# Binder variants against chemotaxis protein CheW

Target, CheW from Paenibacillus: MTVVNQEQFVEIGIAGERYAFRIQDIREIIKMQQITEIPNSKPYLLGVFNLRGTVAPAVSLRKRFGLPEIPFTNSSRIVIVNDGDAMVGLIVDQVYQVTSFREIQPPPERIGGLENRYVAGIGKTGDGLVSLLKLERIMYDDIIHR

Starting minibinder: SELELLRANLHILKAMNDEELEEAYEAFKEFMRRRGLEGKVEEYWKIYREGAEKVDKGEFFNPKYEEPFKVFKEFMREFGRERARR

Backbone model:
């Protein structure tokens, strides 16, 4: 039985791996902005930036995933997502496309350790696998372990 | 929805740097040539660039351009797929 999924996702790249967020979770996609560091913040919180007169936090997905940070490139982007009434910028290595997946599988019990807790499912394409991200785990996972 | 899809694709286009835009425009010309639409390249590309300039303000949708935006969806999917392979 073939499962047809019409839900749309924005596909991104982190360290050569493909990930995606649901289209409705994404407010905007913008070029890198000047980041103002915040003292004593979480390692994955690089600082804040100005989003059209509103201050928004900048979260490095590389650091959130426990990966080495790299200098930003011309392909680096900030994906703006909603966090309740506020907006958060997620820094990614690349943004590829809007797509849907013919088949979405549950995540395996383990996907490289840390990545599994951020993954809601695996989307299959003709070109490979895409890890579908749990936005709330990316932003709030540490709340449980304060 | 189709409007959210258009918005997302326009944001992707808006965020492209000059090198990416040049590459995308060359790919769009070939995409249109394959469809027998080479004569509409400049017209459609202008519509997309104007839409991208307006997307932050929510002023991007115009039902007059329904067909150009349908073509845009198909192009951005093809172009993005190629970038993801690299």
């Amino acid at each position: 039985m073939t499962v047809v999924n019409q839900e749309q996702f924005v596909e991104i790249g982190i360290a050569g791996e493909r990930y995606a967020f649901r289209i409705q979770d994404i407010r905007e996609i913008i070029k890198m902005q000047q980041i103002t560091e915040i003292p004593n913040s979480k390692p994955y919180l690089l600082g804040v930036f100005n989003l059209r007169g509103t201050v928004a936090p900048a979260v490095s997905l590389r650091k959130r995933f426990g990966l080495p940070e790299i200098p930003f490139t011309n392909s680096s982007r900030i994906v703006i997502v909603n966090d309740g009434d506020a907006m958060v910028g997620l820094i990614v290595d690349q943004v590829y496309q809007v797509t849907s997946f013919r088949e979405i599988q549950p995540p395996p019990e383990r996907i490289g350790g840390l990545e599994n807790r951020y993954v809601a499912g695996i989307g299959k394409t003709g070109d490979g696998l895409v890890s579908l991200l749990k936005l709330e785990r990316i932003m709030y996972d540490d709340i449980i372990h304060r | 929805s189709e409007l959210e899809l258009l918005r997302a694709n326009l944001h992707i286009l808006k965020a492209m740097n000059d090198e990416e835009l040049e590459e995308a425009y060359e790919a769009f010309k070939e995409f249109m040539r394959r469809r027998g639409l080479e004569g509409k390249v400049e017209e459609y590309w202008k519509i997309y660039r104007e839409g991208a300039e307006k997307v932050d303000k929510g002023e991007f949708f115009n039902p007059k351009y329904e067909e150009p935006f349908k073509v845009f969806k198909e192009f951005m999917r093809e172009f993005g797929r190629e970038r993801a392979r690299r």

All structures here are computed, and each verdict rests on a predicted interface score, not a measured affinity.

1. What does E20H, in the binder's second helix, do to the starting design? Prediction: It underperforms badly in silico. Binder E20 forms a salt bridge with target R77, whereas the histidine variant cannot be placed reliably on CheW. A mostly neutral histidine is probably a poor substitute for that negative charge. The starting design remains the current lead.

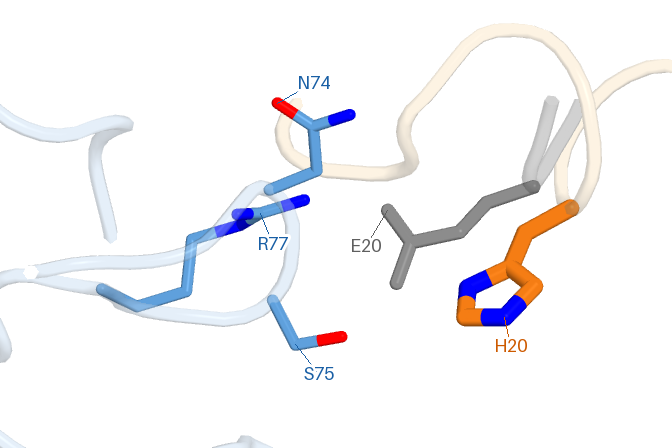
E20H near target N74, S75 and R77, with the old side chain in gray, the new one in orange and target residues in blue. The close-ups each come from a single predicted structure, whose polar contacts are dashed; the text counts only contacts that most of the models share.

2. How does A8Y, in the binder's first helix, compare with the current lead? Prediction: It is far inferior by the score. The alanine rests against target I23, and with tyrosine no dependable binding arrangement emerges. The long, rigid ring may not fit this nonpolar spot, and the swap is dropped.

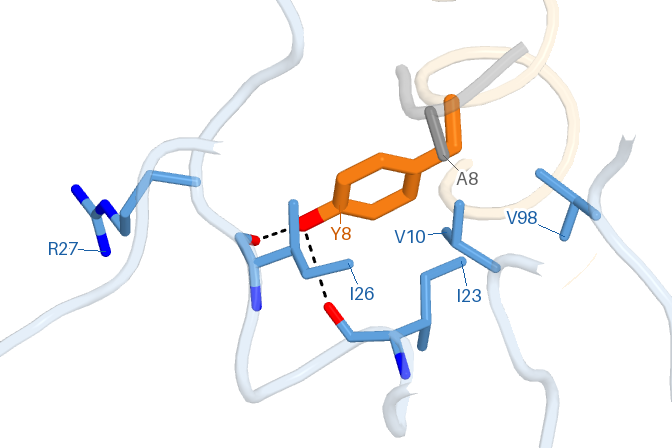
A8Y beside target V10, I23, I26, R27 and V98.

3. What follows from pairing A15Y in helix 1 with R85H in helix 4? Prediction: The pair is expected to weaken binding greatly and is set aside. Binder A15 touches target I29 and I30 and hydrogen-bonds through its backbone to target R77, while binder R85 forms a salt bridge with target D127. The variant's placement is uncertain, and this round cannot separate crowding at one site from lost charge at the other.

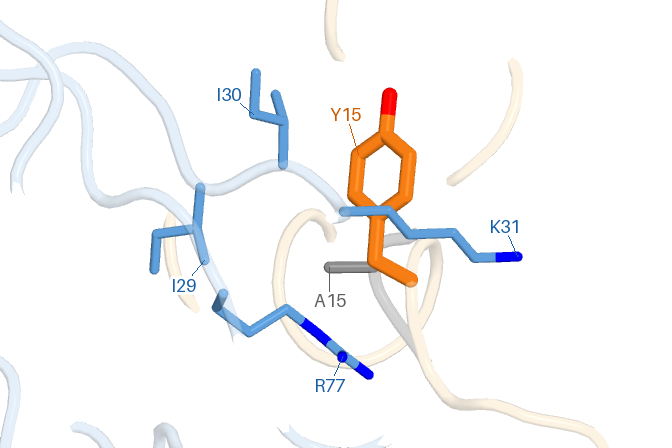
A15Y with target I29, I30, K31 and R77.

4. How does the binder fare with E20I? Prediction: By the score, it is far inferior to the current lead. Isoleucine cannot reproduce the salt bridge to target R77, and the modelled complex is unreliable. With two different replacements behaving alike, the carboxylate seems to be what matters, and E20 stays.

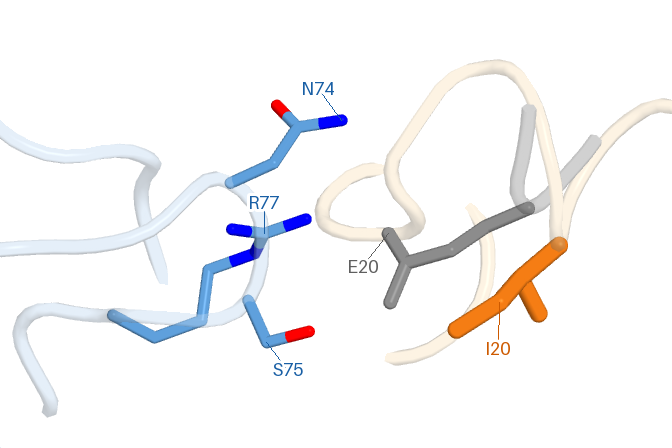
E20I next to target N74, S75 and R77.

5. What is the effect of H11F in helix 1? Prediction: It outperforms the starting design in silico and becomes the current lead. Phenylalanine lies against the same target residues as histidine, E28 and I29, so its less polar ring may simply suit that strand better. Elsewhere, binder L5 reaches target Q8, and binder D56 no longer sits close to the like charge of target E28, although binder R7 now approaches the positive target R27.

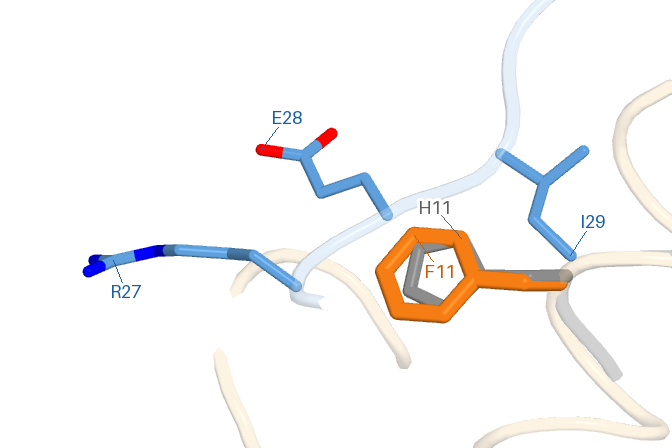
H11F alongside target R27, E28 and I29.

6. Where does R7W, also in helix 1, rank? Prediction: It underperforms the current lead by a wide margin, so R7 is kept. The arginine hydrogen-bonds to the backbone of target R27. Tryptophan trades that bond for contact with target I23, I26 and R27, and binder L5 loses touch with target Q8. The backbone bond appears to be worth more than added packing and relief from charge repulsion.

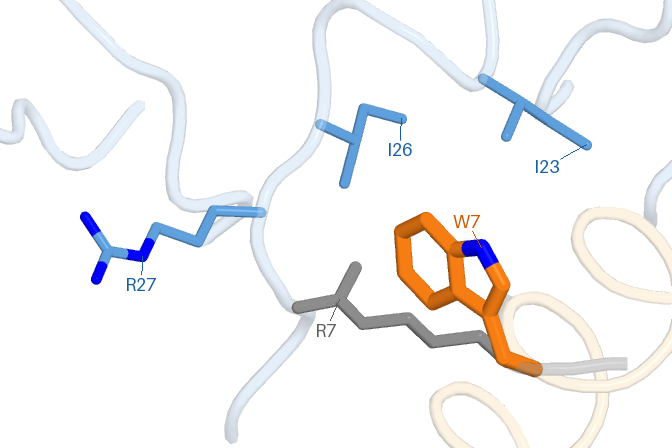
R7W with target I23, I26 and R27.

7. What happens with A15W on its own? Prediction: The swap is computed to weaken binding sharply and is discarded. Alanine sits close to target I29 and I30, its backbone bonded to target R77, but the tryptophan variant finds no convincing fit. The helix probably runs too near the target here to admit a large ring.

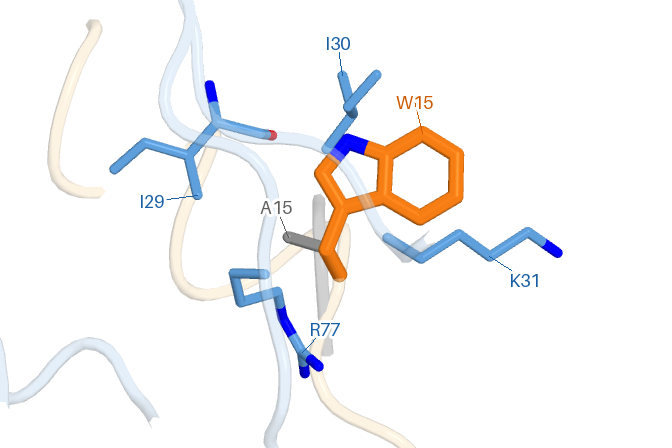
A15W near target I29, I30, K31 and R77.

8. How does R85A, near the binder's C-terminus, compare? Prediction: It is about level by the score, and the current lead stands. Arginine contacts target D127 and forms a salt bridge with it, while alanine has no lasting partner. This pairing seems dispensable, perhaps because a flexible chain end gains little from it.

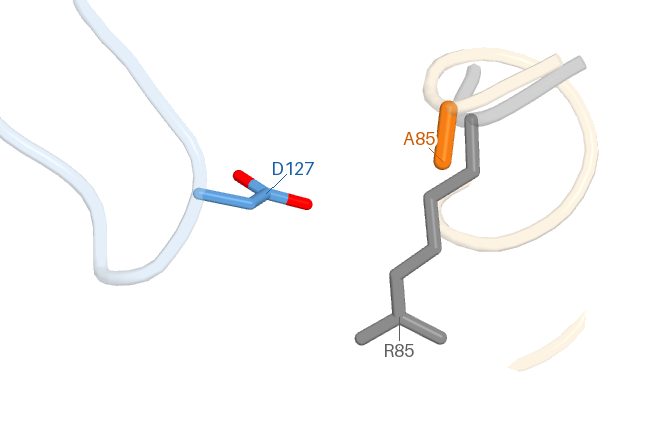
R85A and target D127.

9. What do I12L in helix 1 and G80K in helix 4 do together? Prediction: They underperform severely in silico, and neither is kept. Binder I12 nestles against target V95 and Q97, and binder G80 just grazes target Y96 and Q97. The variant has no trustworthy bound structure. Altered branching at position 12, a long charged chain at 80, or both could spoil the fit.

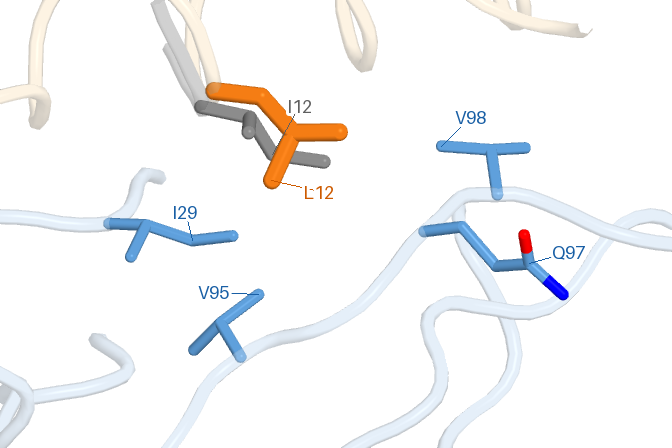
I12L among target I29, V95, Q97 and V98.

10. What comes of combining A8L in helix 1 with D56E in helix 3? Prediction: The combination is superior by the score, and both swaps enter the current lead. Leucine keeps alanine's contact with target I23 and adds I26. Where aspartate only brushes target R52, the longer glutamate forms a salt bridge, despite nearing the negative target E28. The backbone of binder R81 also bonds to target Q97, while binder A15 loses target I29. Extra reach could help at either position, so neither earns sole credit.

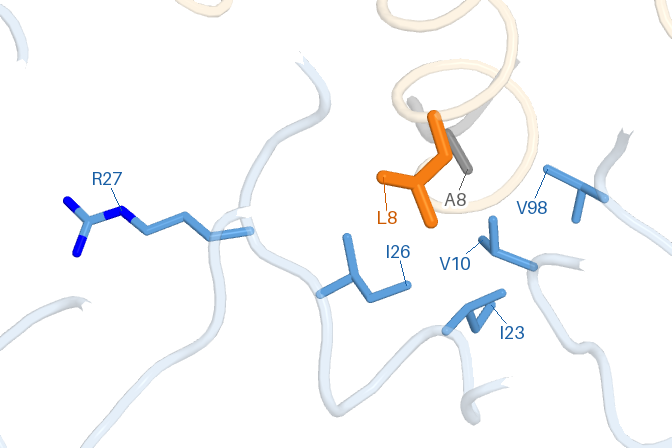
A8L amid target V10, I23, I26, R27 and V98.

11. How does the design respond to F11H plus A84L in helix 4? Prediction: Modelled binding weakens, so the current lead is unchanged. Histidine still meets target E28, and leucine adds target R18 to alanine's contact with Y96. However, binder R83 loses its hydrogen bonds to the backbone of target V95 and Y96 and nears the positive target R77, and binder R81 loses its bond to target Q97. Undoing round 5 plausibly contributes, but A84L may share the cost.

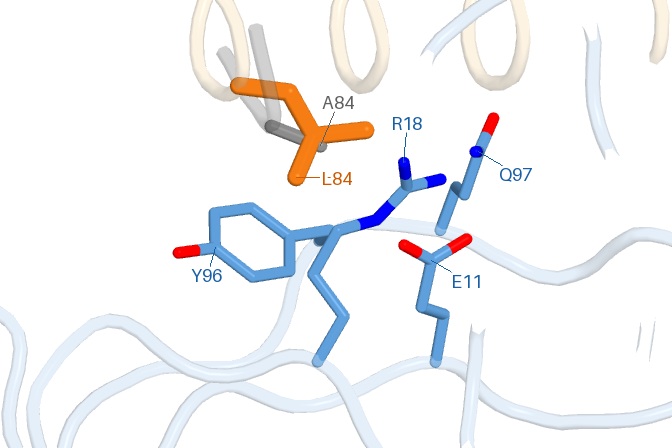
A84L beside target E11, R18, Y96 and Q97.

12. What does G80L do in helix 4? Prediction: The variant is far inferior by the score, and glycine stays. G80 skims target Y96 and Q97, whereas leucine presses against Q97. Meanwhile, binder L5, N9 and I12 lose contact with target Q8, V98 and Q97, respectively. Bulk here seems to push helix 1 out of position.

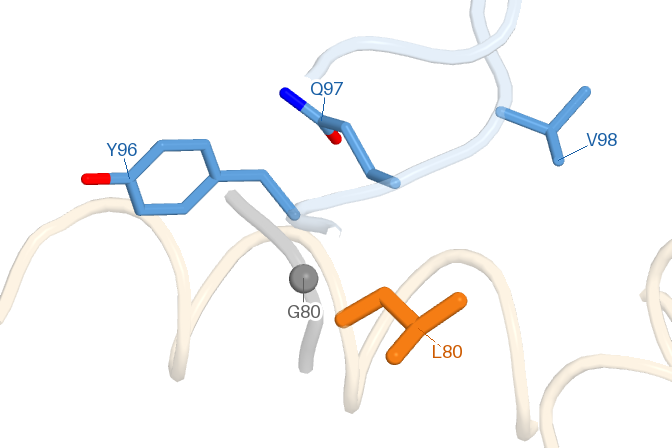
G80L near target Y96, Q97 and V98.

13. What is the result of F11H together with A15W? Prediction: This pair underperforms heavily in silico and is not carried forward. In the current lead, binder F11 meets target E28, and binder A15 fits against target I30 and R77. With both replaced, the binding mode is unresolved. That agrees with round 7, where A15W alone is enough for a large loss.

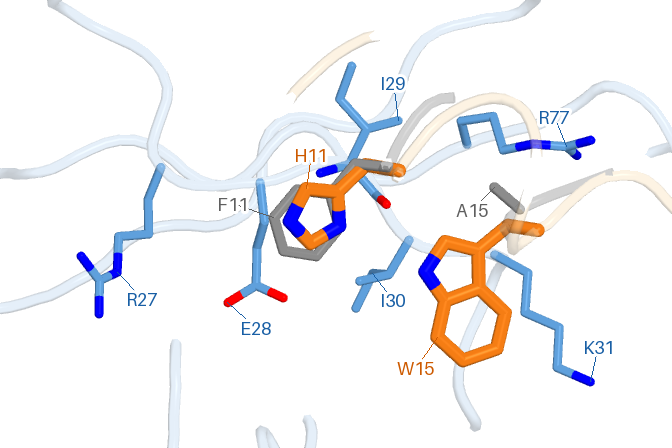
A15W and F11H with target R27, E28, I29, I30, K31 and R77.

14. How does L5A, early in helix 1, fare? Prediction: It is expected to strengthen binding and joins the current lead. Leucine leans on target Q8 and V98, while alanine only brushes them and I23. In exchange, binder L8 reaches target V10, binder N9 hydrogen-bonds to the backbone of target V98, and binder K73 bonds to target Q8, though the bond from binder R81 to target Q97 goes. The smaller side chain may let its neighbors settle closer.

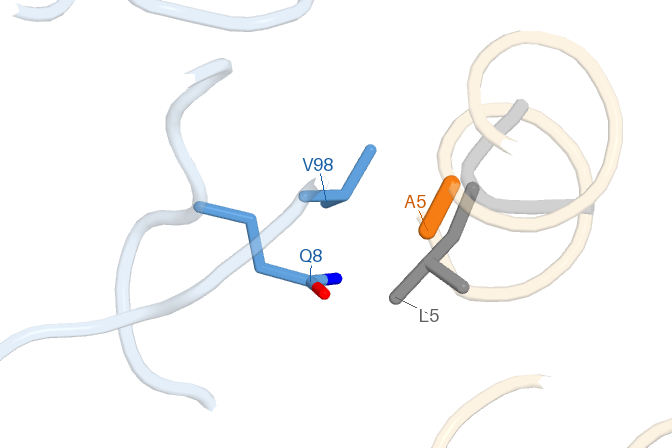
L5A next to target Q8 and V98.

15. Where does A84V stand against the current lead? Prediction: The two perform about equally in silico, and alanine is retained. Both side chains touch target R18 and Y96, so valine gains no new partner. Binder N9 loses its bond to the backbone of target V98, and binder R83 its packing against target Y96, with little apparent effect.

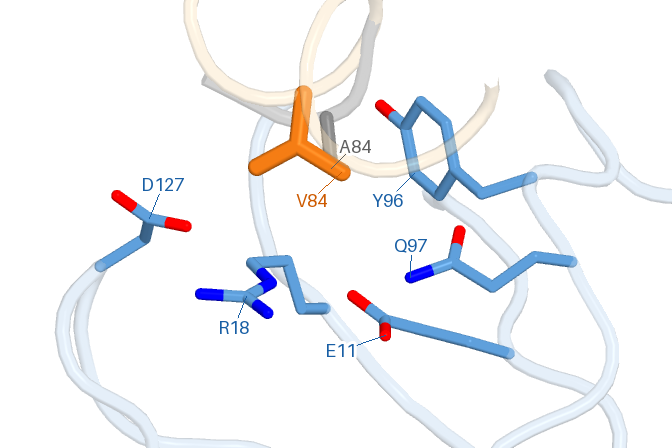
A84V with target E11, R18, Y96, Q97 and D127.

16. What happens when E56I accompanies R85D? Prediction: The result is inferior by the score, and neither swap is adopted. Isoleucine gives up the salt bridge to target R52 and finds no stable contact. Position 85 switches its salt bridge from target D127 to target R18, and binder K73 loses its bond to target Q8. Since R85A changes little, the lost R52 pairing is the likelier cause, but the swaps are not tested separately.

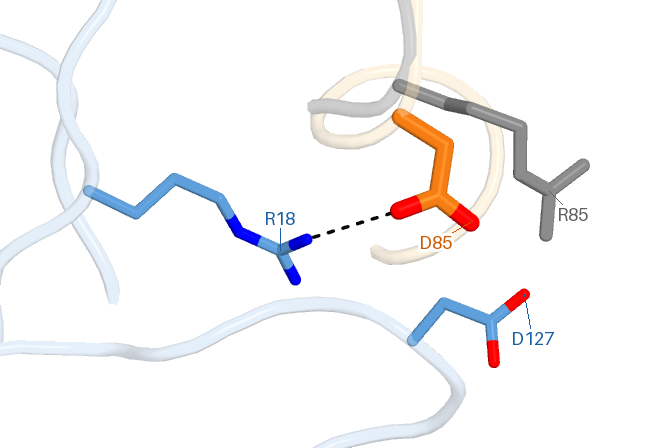
R85D near target R18 and D127.

The best design overall comes from round 14. It carries L5A, A8L, H11F and D56E, has a confidently modelled interface, and is far superior to the start by the score.

Its sequence: SELEALRLNLFILKAMNDEELEEAYEAFKEFMRRRGLEGKVEEYWKIYREGAEKVEKGEFFNPKYEEPFKVFKEFMREFGRERARR

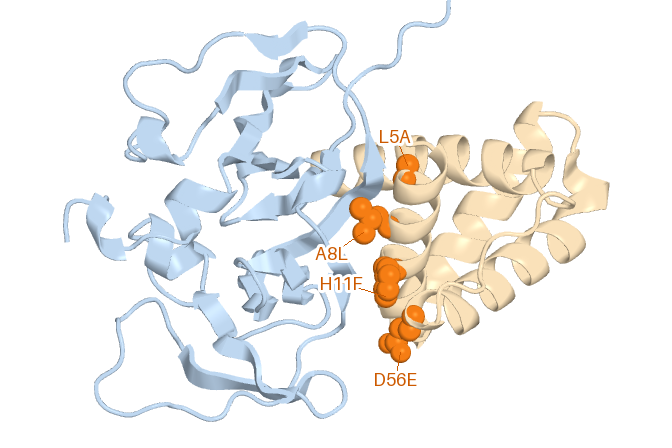
The whole final complex, with CheW in pale blue, the binder in pale orange and side chains that differ from the start as orange spheres.

Against CheW, the predictions favor a first helix with well-fitted nonpolar side chains. Phenylalanine is preferred to histidine at binder position 11, beside target E28 and I29. Binder L8 covers target V10, I23 and I26, and binder I12 meets target I29, V95 and Q97, though neither residue's contribution is isolated. Small residues are favored at binder positions 5, 15 and 80, probably because they allow a close approach.

Around that core, the predictions favor binder R7 bonding to the backbone of target I26 and R27, binder E20 paired with target R77 and, less certainly, binder E56 paired with target R52. Binder positions 84 and 85 are more forgiving, accepting valine and alanine, respectively. The swaps to avoid are those that remove the charge at 20 or put tryptophan at 7, tyrosine at 8, a large ring at 15 or bulk at 80.